Student: The target is an RNA-binding protein from Leptotrichiaceae, or possibly one domain of it: MSKYLKTVSFWIDELIQDKDKYEIKEETQGKNLNIYVDVQKSCMGKIIGRNGNIITAIRNQINTISKKDKMNVKIIVKDI

The starting binder is this nanobody: EVQLVESGGGLVQTGGSLRLSCTASGSPISKMPAGWYRQVPGTQYELVAGIRLDGSTYYEDSVKGRFTISRDNAKNTLYLQMNSLKPEDTGMYYCAGFDISGGRASWGQGTQVTVSS

With each chain numbered sequentially, what does the site look like?

Tutor: It is mostly helical. One stretch of the target carries aromatic Phe10 and Trp11 among charged residues such as Lys3, Lys6, Asp13 and Glu14. Another includes Asn53, Ala57, Ile58, Gln61 and Ile65. The starting nanobody has no reliable pose against it. All the structures and outcomes we discuss are unverified predictions from a structural model, not measurements.

Student: What happens when the binder receives A34M in CDR1, R52H in CDR2 and A105S in CDR3?

Tutor: This variant is predicted to bind far better and becomes the best design so far. A defined pose emerges, with the binder's His52 lying against the target's Phe10, Asp13 and Glu14 and hydrogen bonding to Glu14. Ser105 rests on the target's Gln61, while Met34 only grazes Phe10 and Trp11. The replacements arrive together, so none can take the credit alone.

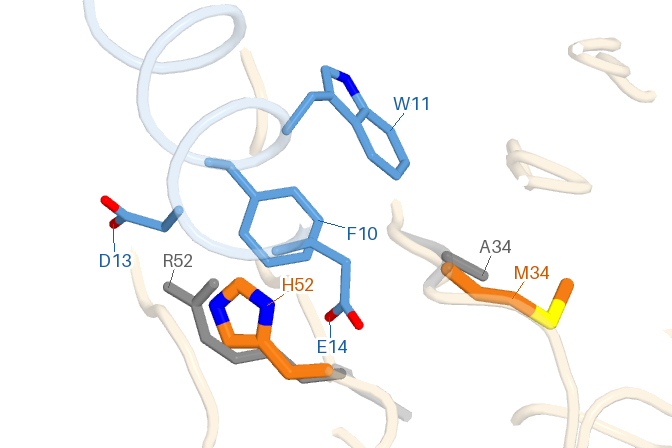
R52H and A34M beside target Phe10, Trp11, Asp13 and Glu14, with old side chains gray, new ones orange and target residues blue. Dashes in these pictures mark polar contacts in a single prediction; only those that persist from model to model count as bonds in the text.

Student: And H52L on that design?

Tutor: It is computed to be highly unfavorable, so His52 stays. The histidine's contacts with target Phe10, Asp13 and Glu14 give way to an uncertain pose. Leucine cannot hydrogen bond through its side chain, which probably makes it a poor neighbor for two acidic residues.

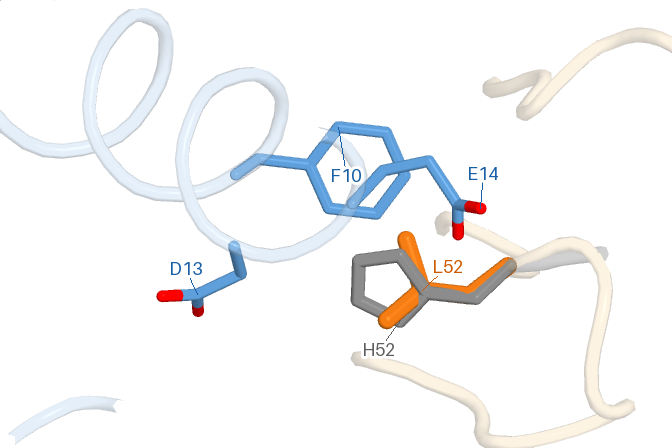
H52L with target Phe10, Asp13 and Glu14.

Student: How does P33A in CDR1 fare?

Tutor: It is predicted to be advantageous and is carried forward. Alanine sits against target Trp11 and Glu14, as proline does. Elsewhere, binder Glu60 gains a salt bridge to target Lys6 and binder Trp107 a hydrogen bond to Gln61, though binder Tyr37 loses its packing on Ile65. Removing proline's backbone constraint may let the nanobody settle differently.

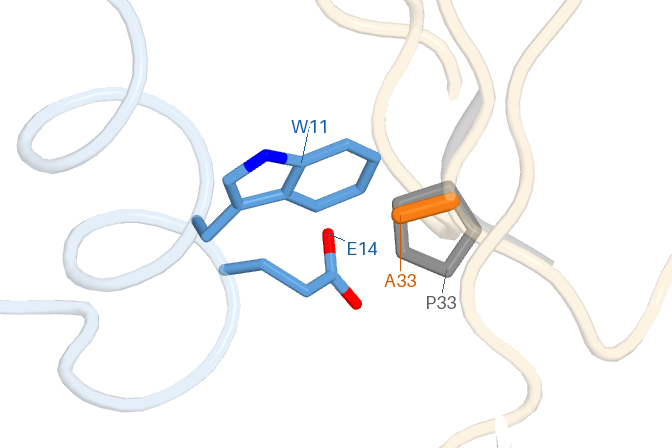
P33A with target Trp11 and Glu14.

Student: What about H52L with Ala33 in place?

Tutor: Again the variant is expected to be a much weaker binder, and it is dropped. With histidine's packing and its bond to target Glu14 removed, no dependable pose remains. The gain from Ala33 apparently cannot make up for that.

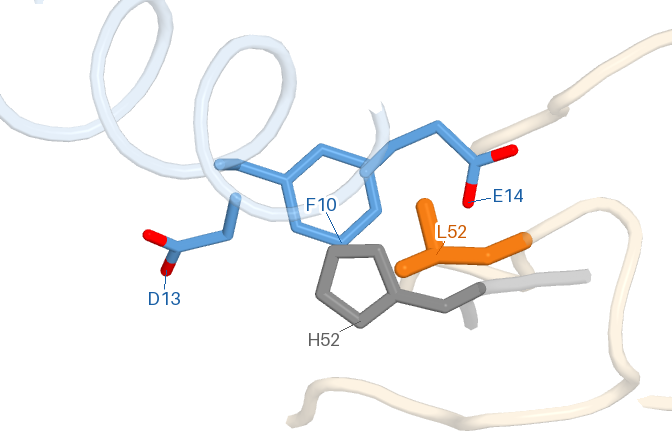
H52L in the Ala33 design, with target Phe10, Asp13 and Glu14.

Student: Suppose we combine G50P in CDR2 with G103I and S106A in CDR3.

Tutor: The set is predicted to be severely damaging and is not kept. The original residues make only faint contacts: Gly50 with target Phe10, Gly103 with Asn53, Ile54 and Ala57, and Ser106 with Gln61. Yet the variant has no reliable pose. Glycine allows backbone shapes and close approaches that proline and isoleucine resist, which may matter, but the culprit is not isolated.

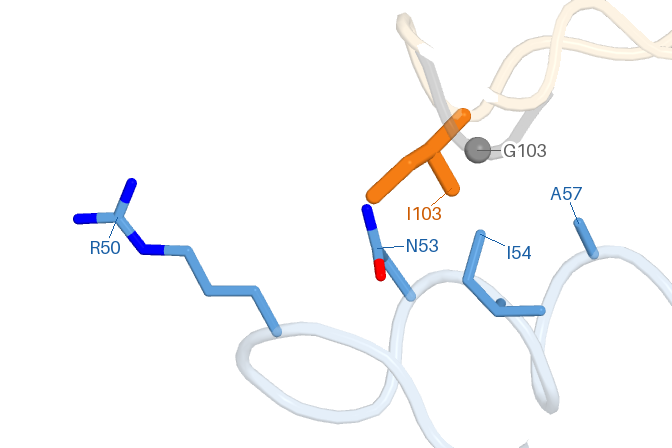
G103I laid onto the earlier design's pose, with target Arg50, Asn53, Ile54 and Ala57.

Student: What does S105Y do?

Tutor: It is predicted to destabilize the complex greatly, so serine remains. In the best design so far, Ser105 hydrogen bonds to the backbone of target Ala57 and leans on Gln61. With tyrosine, the binder cannot be placed with confidence. Its large ring probably does not fit so near the helix.

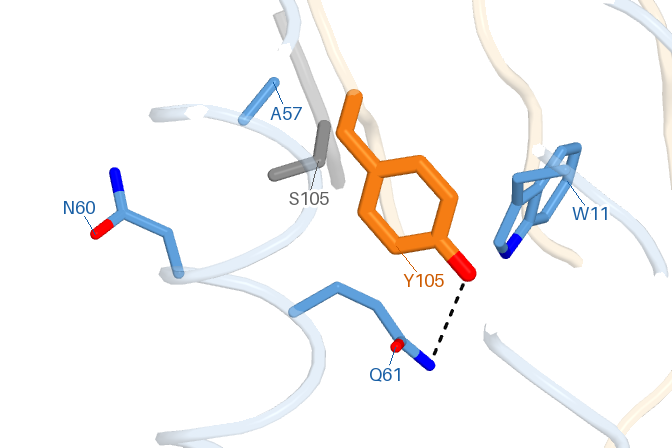
S105Y with target Trp11, Ala57, Asn60 and Gln61.

Student: And I51L in CDR2, together with A96I and S106T in CDR3?

Tutor: That variant is predicted to bind worse and is set aside. Leu51 skims target Phe10 just as isoleucine does. Ile96 presses on Trp11 and Gln61, which alanine scarcely reaches, while Thr106 loses serine's light touch on Gln61. Binder Leu47 also comes off target Thr7, and Trp107 loses its hydrogen bond to Gln61. Extra packing in one place may be costing contacts in others.

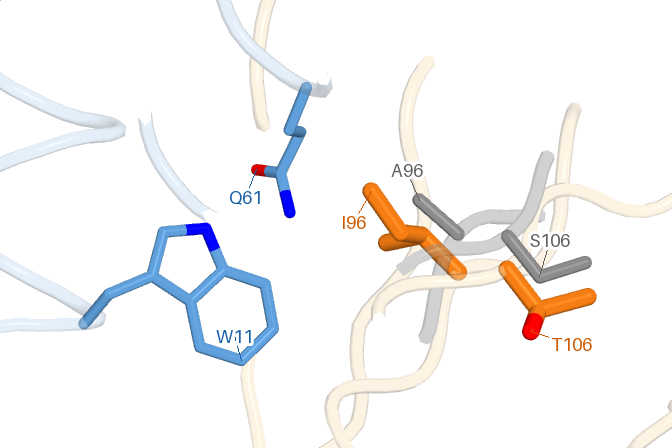
A96I and S106T with target Trp11 and Gln61.

Student: What comes of F98I in CDR3?

Tutor: It is computed to be strongly favorable, giving a new best design so far. Phenylalanine lies against target Trp11, Ile54, Ala57 and Ile58. Isoleucine keeps Trp11, Ala57 and Ile58 but trades Ile54 for Gln61, and the backbone of binder Ser106 gains a hydrogen bond to Gln61. A smaller, branched hydrophobic group seems to fit this patch better, perhaps letting the loop sit closer.

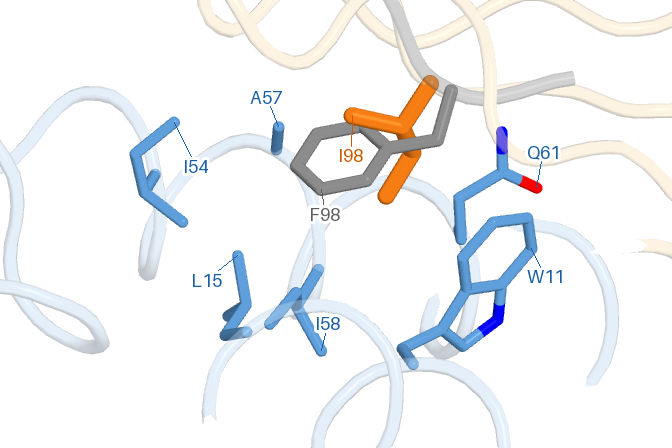
F98I with target Trp11, Leu15, Ile54, Ala57, Ile58 and Gln61.

Student: How about A96I alone on that design?

Tutor: The predicted effect is heavily damaging, and Ala96 stays. Isoleucine turns a glancing contact with target Trp11 into real packing, but binder Tyr37 loses its hydrogen bond to that tryptophan and Leu47 leaves Thr7. Both Ile96 variants lose this Leu47 contact, suggesting that bulk here pushes the framework away from the target.

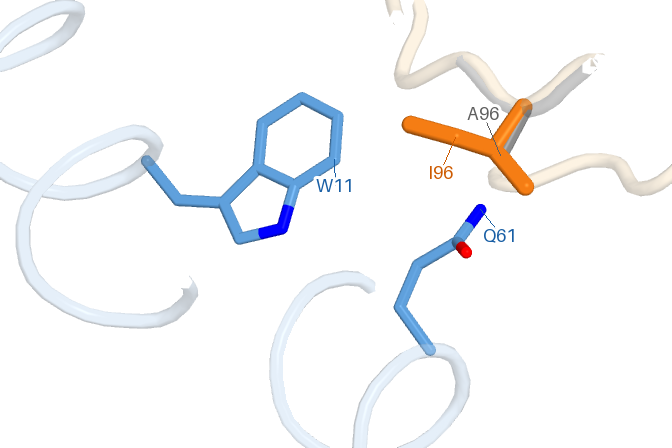
A96I with target Trp11 and Gln61.

Student: And G103A?

Tutor: It is predicted to be tolerated, with no clear gain, so glycine is retained. Where glycine brushes target Asn53, Ile54 and Ala57, alanine rests on Asn53, and binder Ile100 picks up Leu15. There seems to be room for a methyl group, but little reward for it.

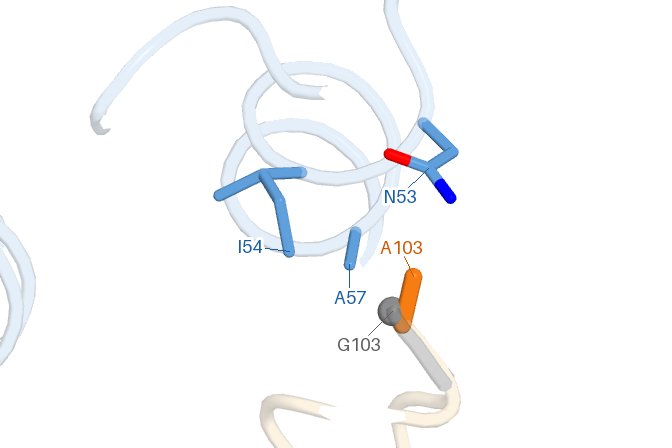
G103A with target Asn53, Ile54 and Ala57.

Student: What about S106T by itself?

Tutor: Predicted binding is about the same, and the replacement is not adopted. Serine's backbone hydrogen bond to target Gln61 fades to a marginal contact with threonine, while binder Ile100 reaches Leu15. The two changes may offset each other, or that bond may matter little.

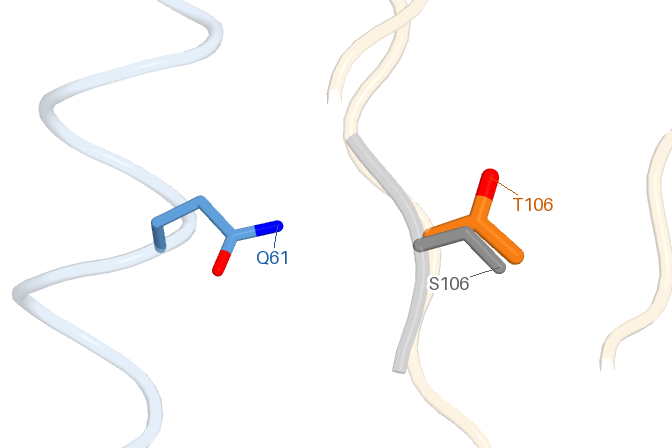
S106T with target Gln61.

Student: How does S105G compare?

Tutor: It is computed to be neutral, leaving the best design so far unchanged. Serine nestles against target Ala57 and Gln61, whereas glycine hardly reaches them, and binder Ile100 again meets Leu15. Taken with the tyrosine result, this suggests that being small matters more here than having a hydroxyl.

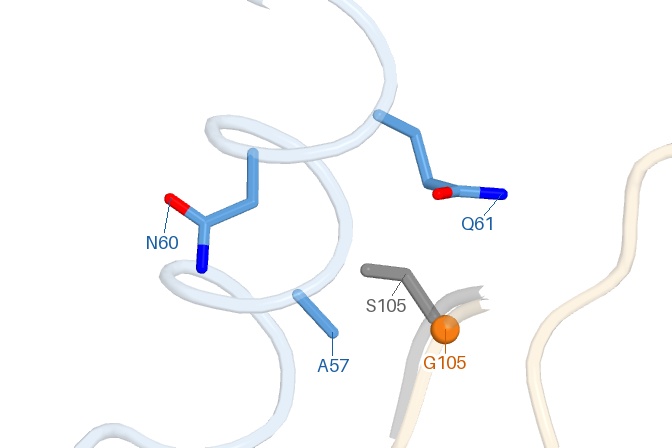
S105G with target Ala57, Asn60 and Gln61.

Student: What follows from G50H, G102Y and R104K together?

Tutor: This variant is expected to be a far weaker binder and is discarded. His50 packs on target Phe10 and the backbone of Tyr102 bonds to Asn53, residues the glycines only graze. Lys104 loses arginine's faint contact with Ala57. Elsewhere, binder Ala33 gains Phe10, and binder Gln44 and Tyr45 hydrogen bond to target Lys3. However, binder Glu46 stops packing on Lys3, and Tyr37 loses its packing on Thr7 and its bond to Trp11. The binder seems to shift, though no single replacement can be blamed.

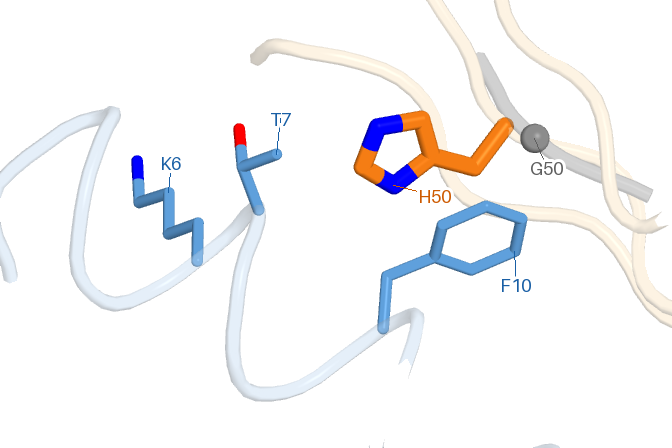
G50H with target Lys6, Thr7 and Phe10.

Student: And Y58D in CDR2, with G103A and S105T?

Tutor: They are computed to be very unfavorable together and are not carried forward. Asp58 keeps tyrosine's contact with target Phe10 but puts a negative charge near Asp13. Ala103 rests on Asn53, and Thr105 keeps serine's contacts with Ala57 and Gln61. Binder Ile100 gains Leu15, while Ser106 loses its backbone bond to Gln61. Since G103A alone is tolerated, charge repulsion is a plausible cause, although threonine's extra bulk could contribute.

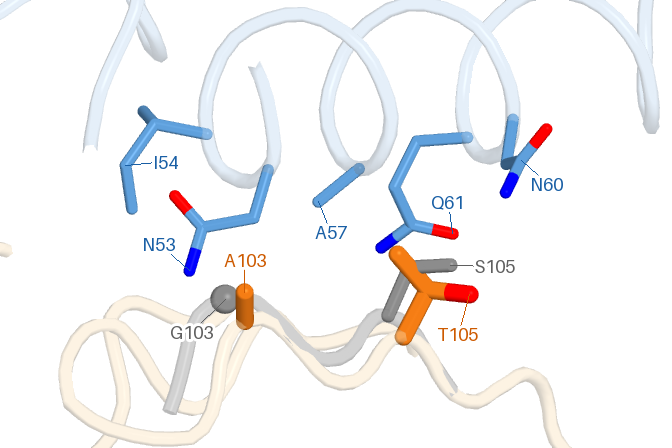
S105T and G103A with target Asn53, Ile54, Ala57, Asn60 and Gln61.

Student: What does G103K do?

Tutor: It is predicted to bind much worse, so Gly103 stays. Of glycine's light contacts with target Asn53, Ile54 and Ala57, lysine keeps only the last. Binder Ser105 also comes off Ala57, and Ser106 loses its backbone bond to Gln61. A long, charged side chain probably displaces the loop where alanine does not.

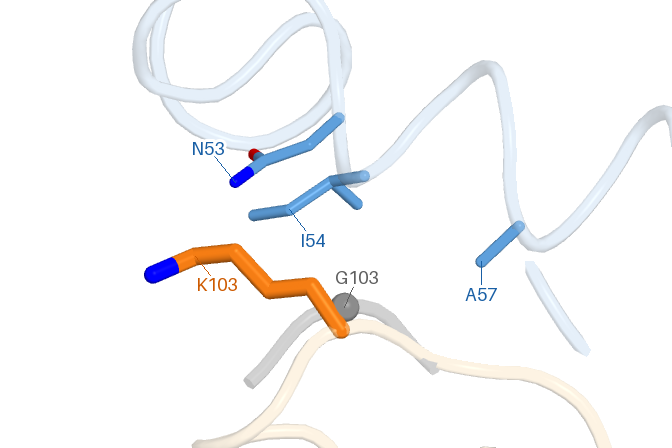
G103K with target Asn53, Ile54 and Ala57.

Student: How does H52F fare?

Tutor: It is predicted to destabilize the complex substantially, and histidine is kept. Phenylalanine still lies against target Phe10, Asp13 and Glu14, but the hydrogen bond to Glu14 is gone. Binder Leu47 loses Thr7, while Ile100 gains Leu15. As with leucine, the likely lesson is that nonpolar packing cannot replace a polar partner for Glu14.

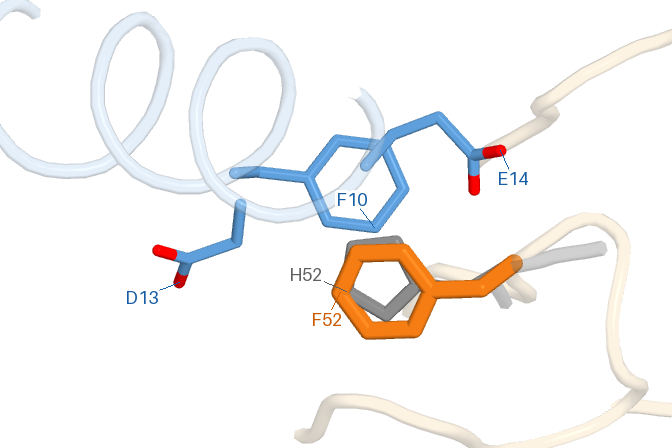
H52F with target Phe10, Asp13 and Glu14.

Student: And H52F combined with Y58F and I100N?

Tutor: The combination is predicted to be very damaging and is rejected. In the best design so far, His52 bonds to target Glu14, Tyr58 rests on Phe10 and Ile100 on Glu14; the variant has no trustworthy pose. H52F is already costly alone, so the effects of the other two remain unclear.

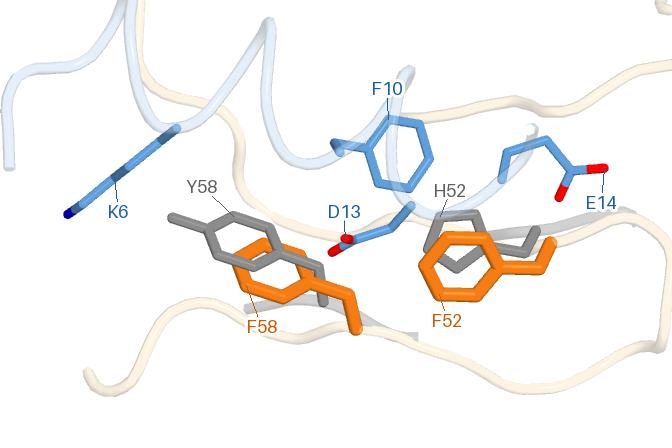
H52F and Y58F with target Lys6, Phe10, Asp13 and Glu14.

Student: Which design is best overall?

Tutor: The one carrying P33A, A34M, R52H, F98I and A105S. It has a confidently modelled interface and is predicted to bind far better than the start: EVQLVESGGGLVQTGGSLRLSCTASGSPISKMAMGWYRQVPGTQYELVAGIHLDGSTYYEDSVKGRFTISRDNAKNTLYLQMNSLKPEDTGMYYCAGIDISGGRSSWGQGTQVTVSS

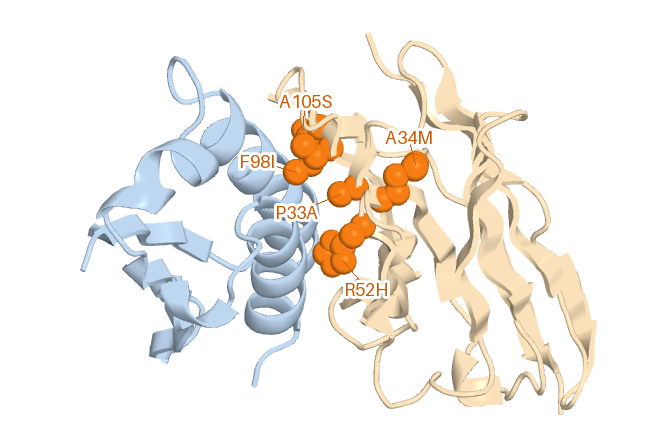
The whole final complex, with the target pale blue, the binder pale orange and side chains that differ from the start as orange spheres.

Student: So what does this target want from a binder?

Tutor: The predictions favor histidine at binder position 52, packing on target Phe10 and hydrogen bonding to Glu14, and a compact hydrophobic residue such as isoleucine at 98, against Trp11, Ala57 and Ile58. They prefer alanine to proline at 33, and small residues at 96, 103 and 105.

The framework carries much of the modelled interface too. Binder Tyr37 hydrogen bonds to target Thr7 and Trp11, Leu47 packs on Thr7 and Phe10, and Trp107 bonds to Gln61. Binder Glu46 and Glu60 form salt bridges with target Lys3 and Lys6.

The predictions argue against leucine or phenylalanine at 52, bulk at 96, 103 or 105 and, less certainly, a negative charge at 58 near target Asp13. They favor a close overall fit over extra local packing that costs the framework its contacts.